Q: One glutamine on iron donor protein CyaY, from Buchnera aphidicola, is touched by two separate loops of a nanobody in a modelled complex. I want to learn what makes a binder better at that site. Here are the two chains, each numbered sequentially from its first residue.
Target, CyaY: MQMDNNQYHQLVDHVMLQIQNYLDFYINSHEIDCEIKYNMLIIEFKNKNQIIINKQEFLQEIWMATKDTGYHFQYKNQNWICKRTDINFWTIISQCCFLECNVPFYFNQKK
Starting nanobody: QVQLQESGGGLVQPGGSLRLSCTASESILRFLYIGWYRQISGKERELVARIIPRDDSIDYSDSVKGRFTITRDNTKNTVYLQMNSLKRGDTAVYYCNALRLGRGGDRDIWGQGTQVTVSS

Modelled complex:
Amino acid sequence: MQMDNNQYHQLVDHVMLQIQNYLDFYINSHEIDCEIKYNMLIIEFKNKNQIIINKQEFLQEIWMATKDTGYHFQYKNQNWICKRTDINFWTIISQCCFLECNVPFYFNQKK
Amino acid sequence: QVQLQESGGGLVQPGGSLRLSCTASESILRFLYIGWYRQISGKERELVARIIPRDDSIDYSDSVKGRFTITRDNTKNTVYLQMNSLKRGDTAVYYCNALRLGRGGDRDIWGQGTQVTVSS
């Protein structure tokens, strides 16, 4: 289903706020910085590796970049789903963070 | 290098059962998914079953639902495929497969394969 631009931004802003709130509200000895700038969210780990999450308005996608690869997510059935793997956004970002920090992340427990 | 070692293949009669094992050289919690593909002679590899270790969600191909069960033992770095009610059409080489994210891109890791033959 095609979203209008306002709906798209509301959905993605909610995702970015969830990430920021999780990282801000939990005491975290891993020294992770999180910053939302304009249309992207940047997570920086202690080792200076980054995960960058961008809005892609024209495609109505979320794009996530690590130092090694990128992931493209489309909105399907109230979930953001990776186009390549069919695995949801929260599972992939949590795994990426786990691989950087060697501790589990639980951004969204239900999905 | 991360390695996957399969075992448990063999010859079985129709209606019989086999249990495949796949042991990883590291914790399976480091994989985005781990599971089984098969290659029926003359066809492309196809998904049989996979588990996402973080949340235990499981995907089965329609052709095996209700007959095959994937399980895991994190302490042994092992996943199992219990194959019941085997049919001649299940004859294939079964490959353990895992996807590890990171380090120069995502890496598909494959075992050597184990032959399952269903024949009377």
């Amino acid at each position: 289903m095609q979203m209008d631009n306002n709906q798209y931004h509301q959905l993605v802003d909610h995702v970015m706020l969830q990430i920021q709130n999780y990282l801000d509200f939990y005491i975290n000895s891993h020294e992770i910085d999180c910053e939302i700038k304009y249309n992207m969210l940047i997570i920086e780990f202690k080792n200076k590796n980054q995960i960058i999450i961008n809005k892609q308005e024209f495609l109505q996608e979320i794009w996530m970049a690590t130092k090694d690869t990128g992931y493209h997510f489309q909105y399907k059935n109230q979930n953001w789903i990776c186009k390549r793997t069919d695995i949801n956004f929260w599972t992939i970002i949590s795994q990426c963070c786990f691989l950087e920090c060697n501790v589990p992340f639980y951004f969204n427990q239900k999905k | 290098q991360v390695q996957l070692q399969e075992s448990g293949g063999g010859l079985v009669q129709p209606g019989g059962s086999l249990r495949l094992s796949c042991t990883a050289s590291e914790s399976i919690l480091r994989f985005l998914y781990i599971g089984w593909y098969r290659q029926i002679s003359g066809k492309e590899r196809e998904l049989v079953a996979r588990i996402i270790p973080r949340d235990d969600s499981i995907d089965y191909s329609d052709s095996v639902k209700g007959r095959f069960t994937i399980t895991r033992d994190n302490t042994k770095n092992t996943v199992y495929l219990q194959m019941n009610s085997l049919k001649r059409g299940d004859t294939a080489v079964y490959y353990c497969n895992a996807l590890r994210l990171g380090r120069g891109g995502d890496r598909d890791i494959w075992g050597q394969g184990t032959q399952v033959t269903v024949s009377s």
What surrounds that glutamine?

A: It is the target's Gln95, on a helix. In the nanobody's first loop (CDR1), the backbones of Leu29 and Arg30 hydrogen-bond to it, and the Leu32 side chain rests against it. Leu101 of the third loop (CDR3) reaches it too. Around it, the second loop (CDR2) uses Arg50 and Ile52 near the target's Thr85 and Ile87, and Arg54 near Ser94 and Phe105. In CDR3, Asp106 pairs with the target's Tyr71 and Arg84. These structures are computed, and so is every verdict on whether a change helps, hurts or leaves binding alone; nothing here is measured, and real binding is unknown.

Q: Start with the greasy contacts. The first mutant makes two changes to the baseline, L32Y in CDR1 and L101Y in CDR3. How does it fare?

A: It is less likely to bind, by the model, so the baseline stays as it is. Leu32 sits against the target's Ile87, Ile92 and Gln95, and Leu101 against Tyr71 and Gln95. With both tyrosines in place, the mutant's position on the target is uncertain, so its new contacts can't be read. Tyrosine is bulkier and more polar than leucine, which may suit these spots poorly, but the pair doesn't show which change matters.

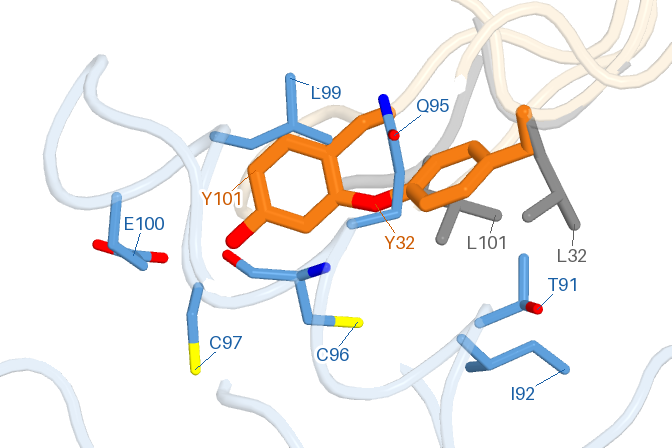
L32Y and L101Y laid onto the earlier design's pose, old side chains gray, new ones orange and target residues blue, including Ile92, Gln95 and Cys96. Dashes in these pictures mark polar contacts in a single prediction; a bond that most other predictions lack is treated as absent in the text.

Q: Next, D55N in CDR2, near the target's Thr91. What does losing the charge do?

A: The change is predicted to be neutral, and the baseline is kept. Asp55 has only slight contact with Thr91, whereas Asn55 forms a hydrogen bond to it. The contacts don't explain why that extra bond brings no gain. The result does suggest that a negative charge isn't essential here.

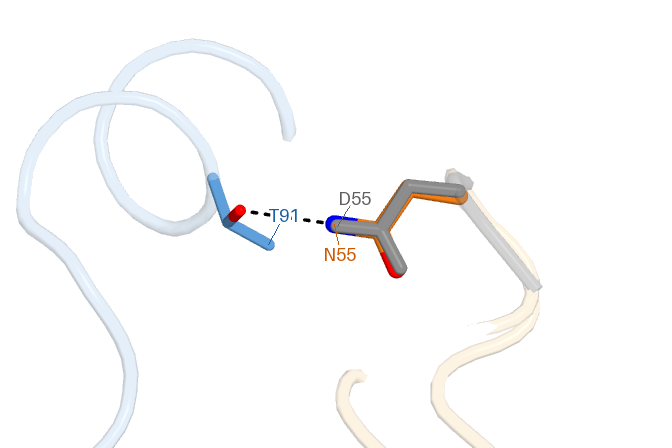
D55N beside the target's Thr91.

Q: What about L32W, alone this time?

A: The calculation disfavors it, and the baseline keeps Leu32. The leucine's contacts with the target's Ile87, Ile92 and Gln95 can't be compared with the tryptophan's, because the model doesn't settle on a reliable placement. Tryptophan is greasy too, but much larger, so a likely reason is that it doesn't fit the space leucine fills.

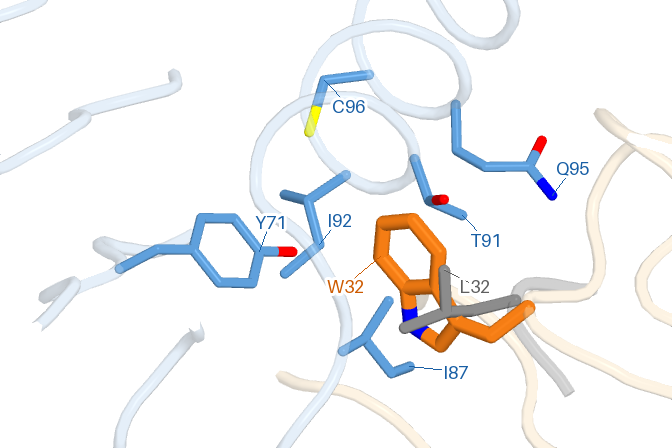
L32W near the target's Ile87, Ile92 and Gln95.

Q: Arg54 in CDR2 rests against the target's Ser94, and its side chain hydrogen-bonds to the backbone of Phe105. What if it becomes valine, R54V?

A: Expect a binder of about the same strength; the baseline is unchanged. Val54 still touches Ser94 but can't make the hydrogen bond. Elsewhere, Ile52 loses Ile87, while Leu29 gains contact with the target's Phe98 and Leu99 of the nanobody with Thr85. Perhaps these gains and losses offset each other.

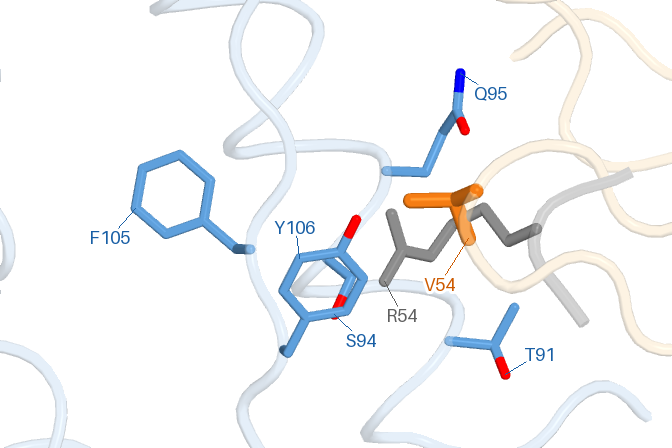
R54V near the target's Ser94 and Phe105.

Q: Now a double mutant of the baseline: L32W again, with I52T in CDR2.

A: This pair is expected to be a weaker binder, and neither change is kept. Ile52 normally rests against the target's Ile87, and Leu32 shares that same residue. The mutant's pose is too uncertain to show what replaces those contacts. Threonine is smaller and more polar than isoleucine, which may weaken a greasy contact, but L32W is already unfavorable alone, so I52T can't be judged from this.

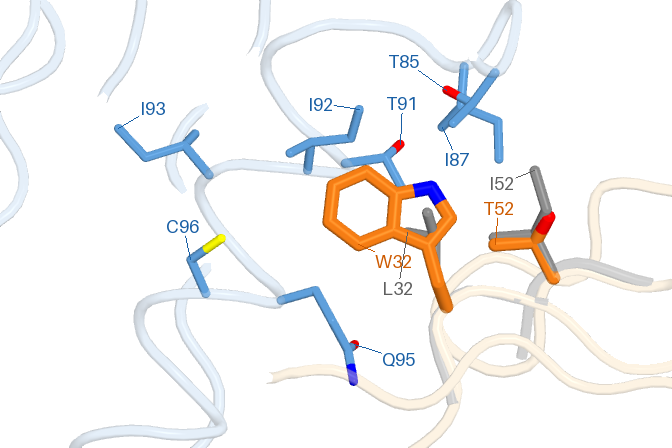
L32W and I52T laid onto the earlier design's pose, near the target's Ile87, Ile92 and Gln95.

Q: L99I, in CDR3, merely rearranges a greasy side chain close to the target's Thr85. Does that matter?

A: By the model, yes: the mutant is less likely to bind, and Leu99 stays in the baseline. Leu99 makes only marginal contact with Thr85, and the mutant has no dependable pose to compare. Size and greasiness barely change, so the contacts leave this result unexplained.

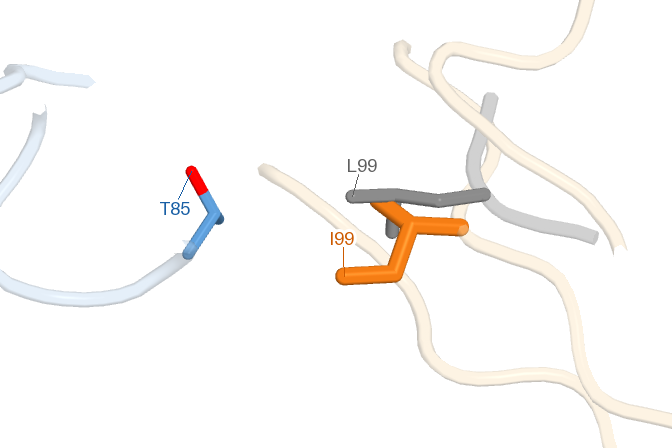
L99I beside the target's Thr85.

Q: And F31G in CDR1, where the phenylalanine lies at the edge of Gln95?

A: That change is predicted to be deleterious, so Phe31 remains. Its contact with the target's Gln95 is slight, and the mutant's placement is unclear. Glycine removes the whole side chain, so some greasy bulk may be useful here even with little direct contact.

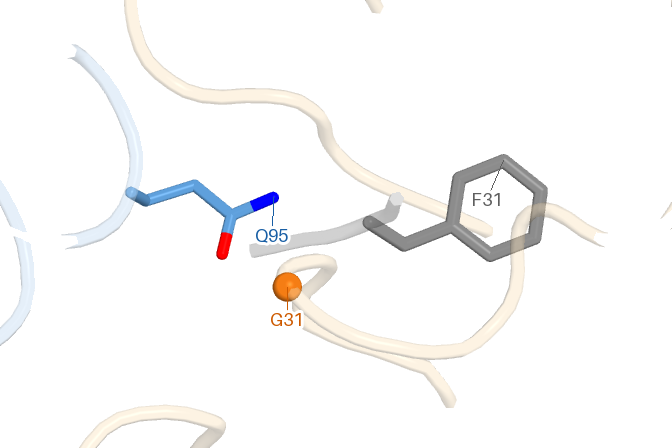
F31G laid onto the earlier design's pose, beside the target's Gln95.

Q: R103Y sits in CDR3, near the target's Asp68. It trades a positive charge for an aromatic ring. What follows?

A: The calculation favors it, and Tyr103 joins the baseline. Arg103 only skims Asp68. Tyr103 hydrogen-bonds to the target's Asn47, Asn49 and Glu100 and lies against Asn49 and Lys67. A plausible reason is that tyrosine offers both a broad ring and a polar group, which suits this mixed, polar surface.

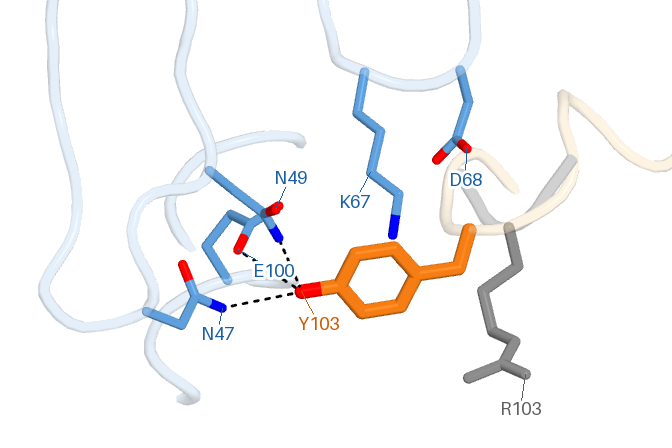
R103Y among the target's Asn47, Asn49, Lys67, Asp68 and Glu100.

Q: From that baseline, take L29R in CDR1 together with Y103G in CDR3.

A: The double mutant is less likely to bind, by the model, and the baseline keeps Leu29 and Tyr103. Arg29 retains the backbone hydrogen bond to the target's Gln95. Gly103 loses the tyrosine's contacts with Asn47, Asn49, Lys67 and Glu100, leaving only a faint touch on Asp68. That loss may be the cause, since glycine has no side chain to replace them, though L29R isn't cleared by this test.

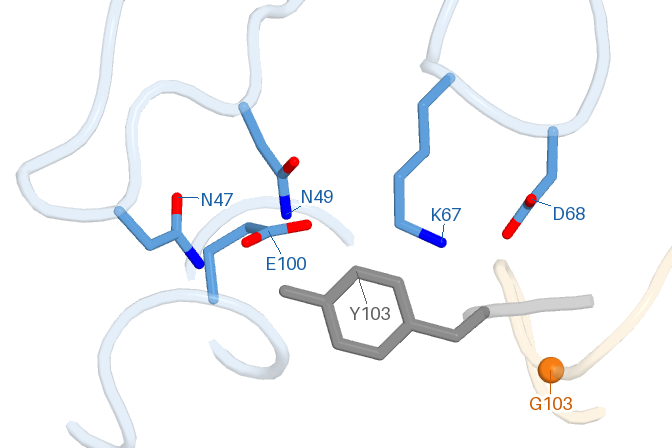
Y103G among the target's Asn47, Asn49, Lys67, Asp68 and Glu100.

Q: Another pair: F31L in CDR1 and G102L in CDR3, where the glycine grazes the target's Asp68.

A: Together they are expected to make a much stronger binder, and both enter the baseline. Leu31 stays at the margin of Gln95, as Phe31 did. Leu102 now rests against the target's Thr66, Cys96, Leu99 and Glu100, and neighboring Leu101 gains Cys96. Asp106 picks up Thr69 but loses its salt bridge with Arg84. The new greasy contact at 102 is a likely contributor, but the pair doesn't separate the two changes.

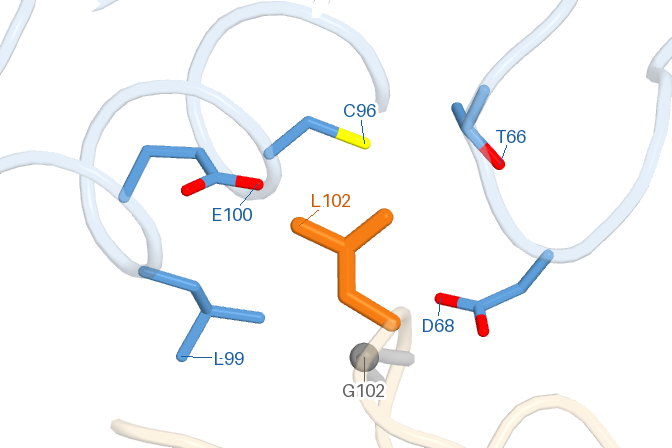
G102L near the target's Thr66, Cys96, Leu99 and Glu100.

Q: Leu101 now touches the target's Tyr71, Ile92, Gln95 and Cys96. Does L101V keep enough of that?

A: Not according to the prediction, which makes it a weaker binder; Leu101 stays. Val101 holds on to Tyr71, Gln95 and Cys96 but loses Ile92. The backbone of Tyr103 also gives up a hydrogen bond to the target's Asp68. Valine is shorter than leucine, which probably explains the lost reach to Ile92.

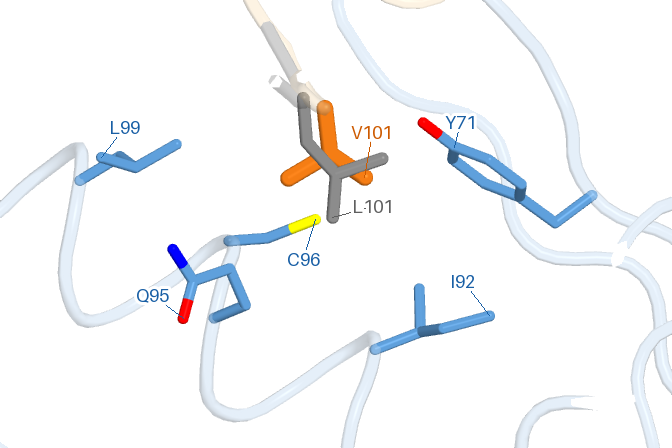
L101V near the target's Tyr71, Ile92, Gln95 and Cys96.

Q: Back to CDR2, with I52V and R54Y together. In the current baseline, Arg54 touches the target's Thr91 and Ser94 and hydrogen-bonds to Gln95 and to the backbone of Phe105.

A: This mutant is strongly disfavored by the calculation, so the baseline doesn't move. Val52 has only weak contact with Ile87 and Thr91. Tyr54 keeps the hydrogen bond to the Phe105 backbone and touches Ser94, Gln95 and Phe98. Meanwhile Arg30 loses its hydrogen bonds to Gln95 and Asn102, and Leu102 loses Cys96. Perhaps the bulky ring at 54 disturbs its surroundings, but the two changes aren't separated.

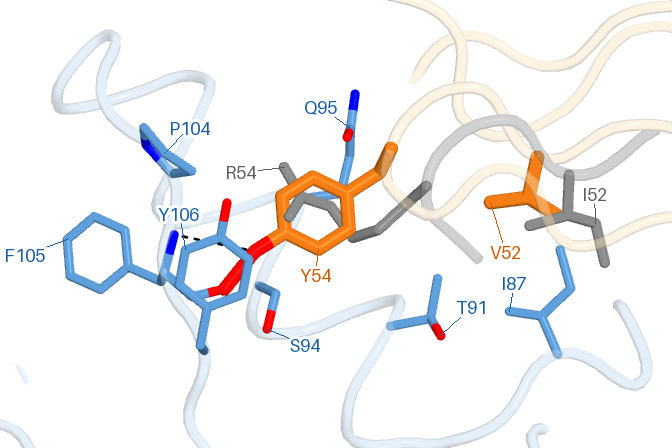
R54Y and I52V near the target's Ile87, Ser94, Gln95 and Phe105.

Q: Then try an aromatic at that position alone: R54F.

A: It too is predicted to be highly deleterious, and Arg54 remains. Phe54 touches the target's Ser94 and Gln95 but makes no hydrogen bonds. Arg30 again loses its bonds to Gln95 and Asn102, and Leu101 loses Tyr71, while Leu99 of the nanobody gains Arg84. With this change standing alone, a large aromatic ring at 54 looks like a poor fit; the smaller valine, tried in the starting design, was neutral.

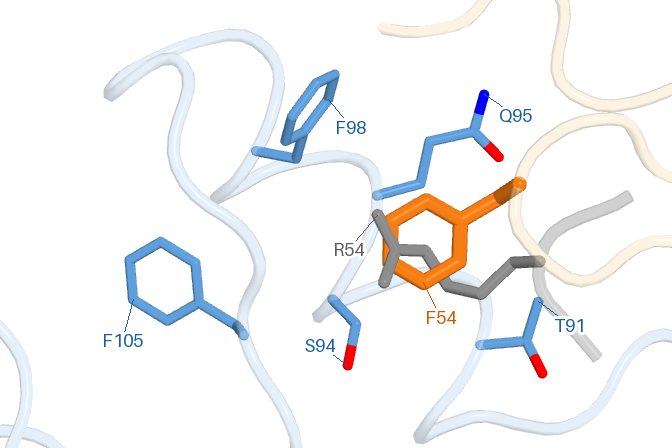
R54F near the target's Ser94, Gln95, Phe98 and Phe105.

Q: Arg30 keeps coming up. What does R30I do to the baseline?

A: It makes binding much less likely, by the model, and Arg30 is retained. Arg30 bonds to the target's Gln95 through its backbone, while its side chain lies against Leu99 and hydrogen-bonds to Asn102. The mutant has no trustworthy pose. Isoleucine could still offer greasy contact but has no polar group for Asn102, which may be the main cost.

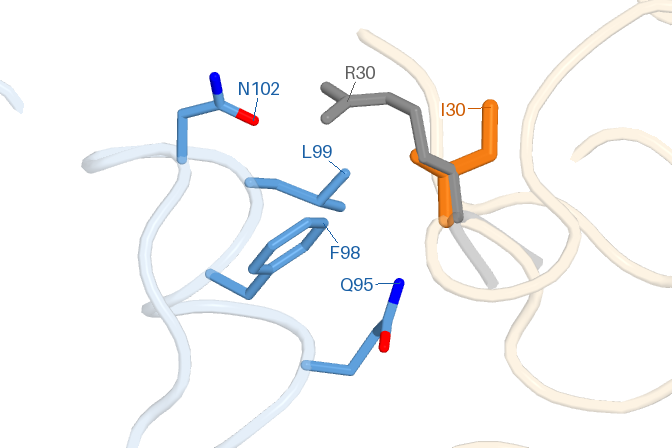
R30I near the target's Gln95, Leu99 and Asn102.

Q: G104K puts a long, positive side chain in CDR3, where the glycine's backbone bonds to the target's Asp68. What is the verdict?

A: The change is predicted to be beneficial, and Lys104 enters the baseline. Its backbone keeps the hydrogen bond to Asp68, although Tyr103's backbone loses its own. No new side-chain contact appears, so the contacts don't account for the gain directly. Lysine's positive charge near the negative Asp68 is a reasonable guess.

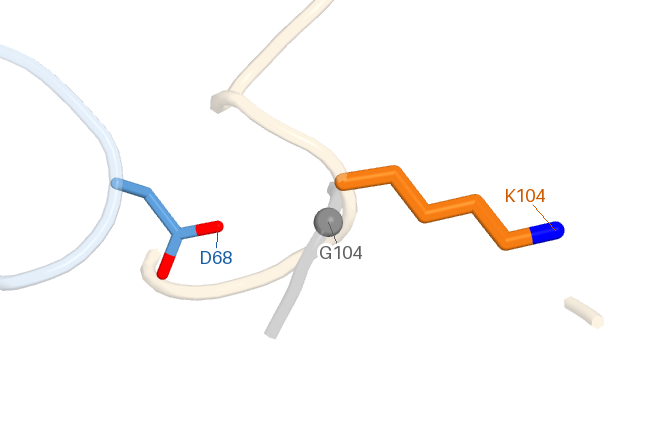
G104K beside the target's Asp68.

Q: Now L32I in CDR1 with R100K in CDR3. Both are mild swaps on paper.

A: The model nevertheless expects a much weaker binder, and the baseline keeps both residues. Leu32 rests against the target's Ile87 and Ile92, and Arg100 lies at the fringe of Leu99. The pose is again unreliable. Isoleucine is as greasy as leucine and similar in size, so neither property explains the drop, and either change could be responsible.

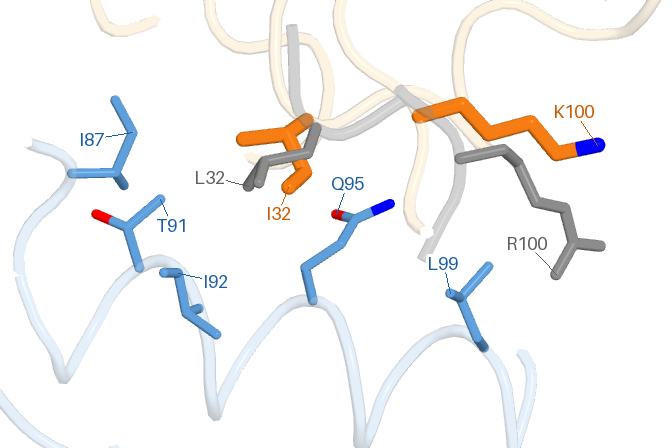
L32I and R100K near the target's Ile87, Ile92, Gln95 and Leu99.

Q: And L102G with D106S, both in CDR3?

A: That pair is heavily disfavored by the calculation, and neither change is adopted. Gly102 keeps only faint contact with the target's Lys67, Asp68 and Leu99, losing Thr66, Cys96, Glu100 and a backbone hydrogen bond to Lys67. Ser106 loses the hydrogen bond to Tyr71, though it also removes a negative charge close to Asp68. Leu101 loses Ile92. Losing the leucine's greasy bulk probably hurts, but the share due to each change is unknown.

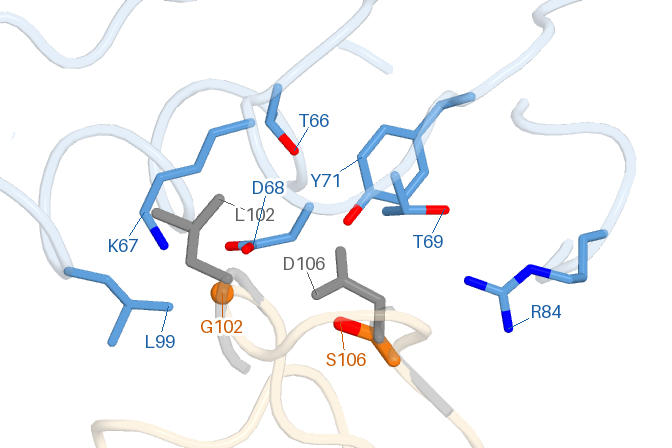
L102G and D106S near the target's Thr66, Lys67, Asp68, Tyr71 and Leu99.

Q: Where does that leave the best design overall?

A: It is the baseline carrying F31L, G102L, R103Y and G104K, and it is predicted to bind far better than the starting nanobody.
Final nanobody: QVQLQESGGGLVQPGGSLRLSCTASESILRLLYIGWYRQISGKERELVARIIPRDDSIDYSDSVKGRFTITRDNTKNTVYLQMNSLKRGDTAVYYCNALRLLYKGDRDIWGQGTQVTVSS

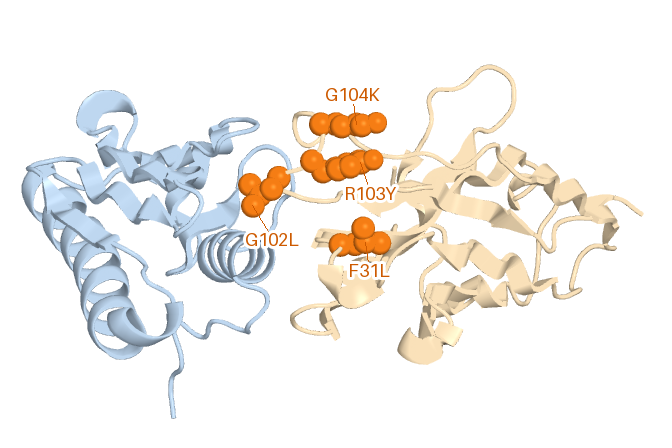
The whole final complex, target pale blue and nanobody pale orange, with the side chains that differ from the start as orange spheres.

Q: So what does this target want from a binder?

A: The predictions favor a greasy core framed by polar contacts. Leucine at 32 faces the target's Ile87 and Ile92; tryptophan is worse there alone, and tyrosine and isoleucine are worse in pairs. Leucine at 101 covers Tyr71, Ile92, Gln95 and Cys96, and even valine falls short. Leucine at 102 adds Thr66, Cys96 and Leu99, though it was both gained and removed alongside another change.

Around that core, keep arginine at 30, which serves Gln95, Leu99 and Asn102. At 54, arginine is a sound choice and valine was tolerated in the starting design, but avoid large aromatics. At 55, aspartate and asparagine look equivalent beside Thr91.

Near Asp68, tyrosine at 103 is preferred to arginine, although the final model shows no notable contacts for it, so its lasting role is unclear. Lysine at 104 is preferred to glycine. Aspartate at 106 bonds to Tyr71 but sits near the like-charged Asp68; serine was tried only together with the loss of Leu102, so that position remains open.

Finally, be wary of seemingly gentle swaps: L99I is disfavored with no clear reason in the contacts. Arg50 and Tyr33 also touch the target's Thr85 and Ile87, but no change tests them.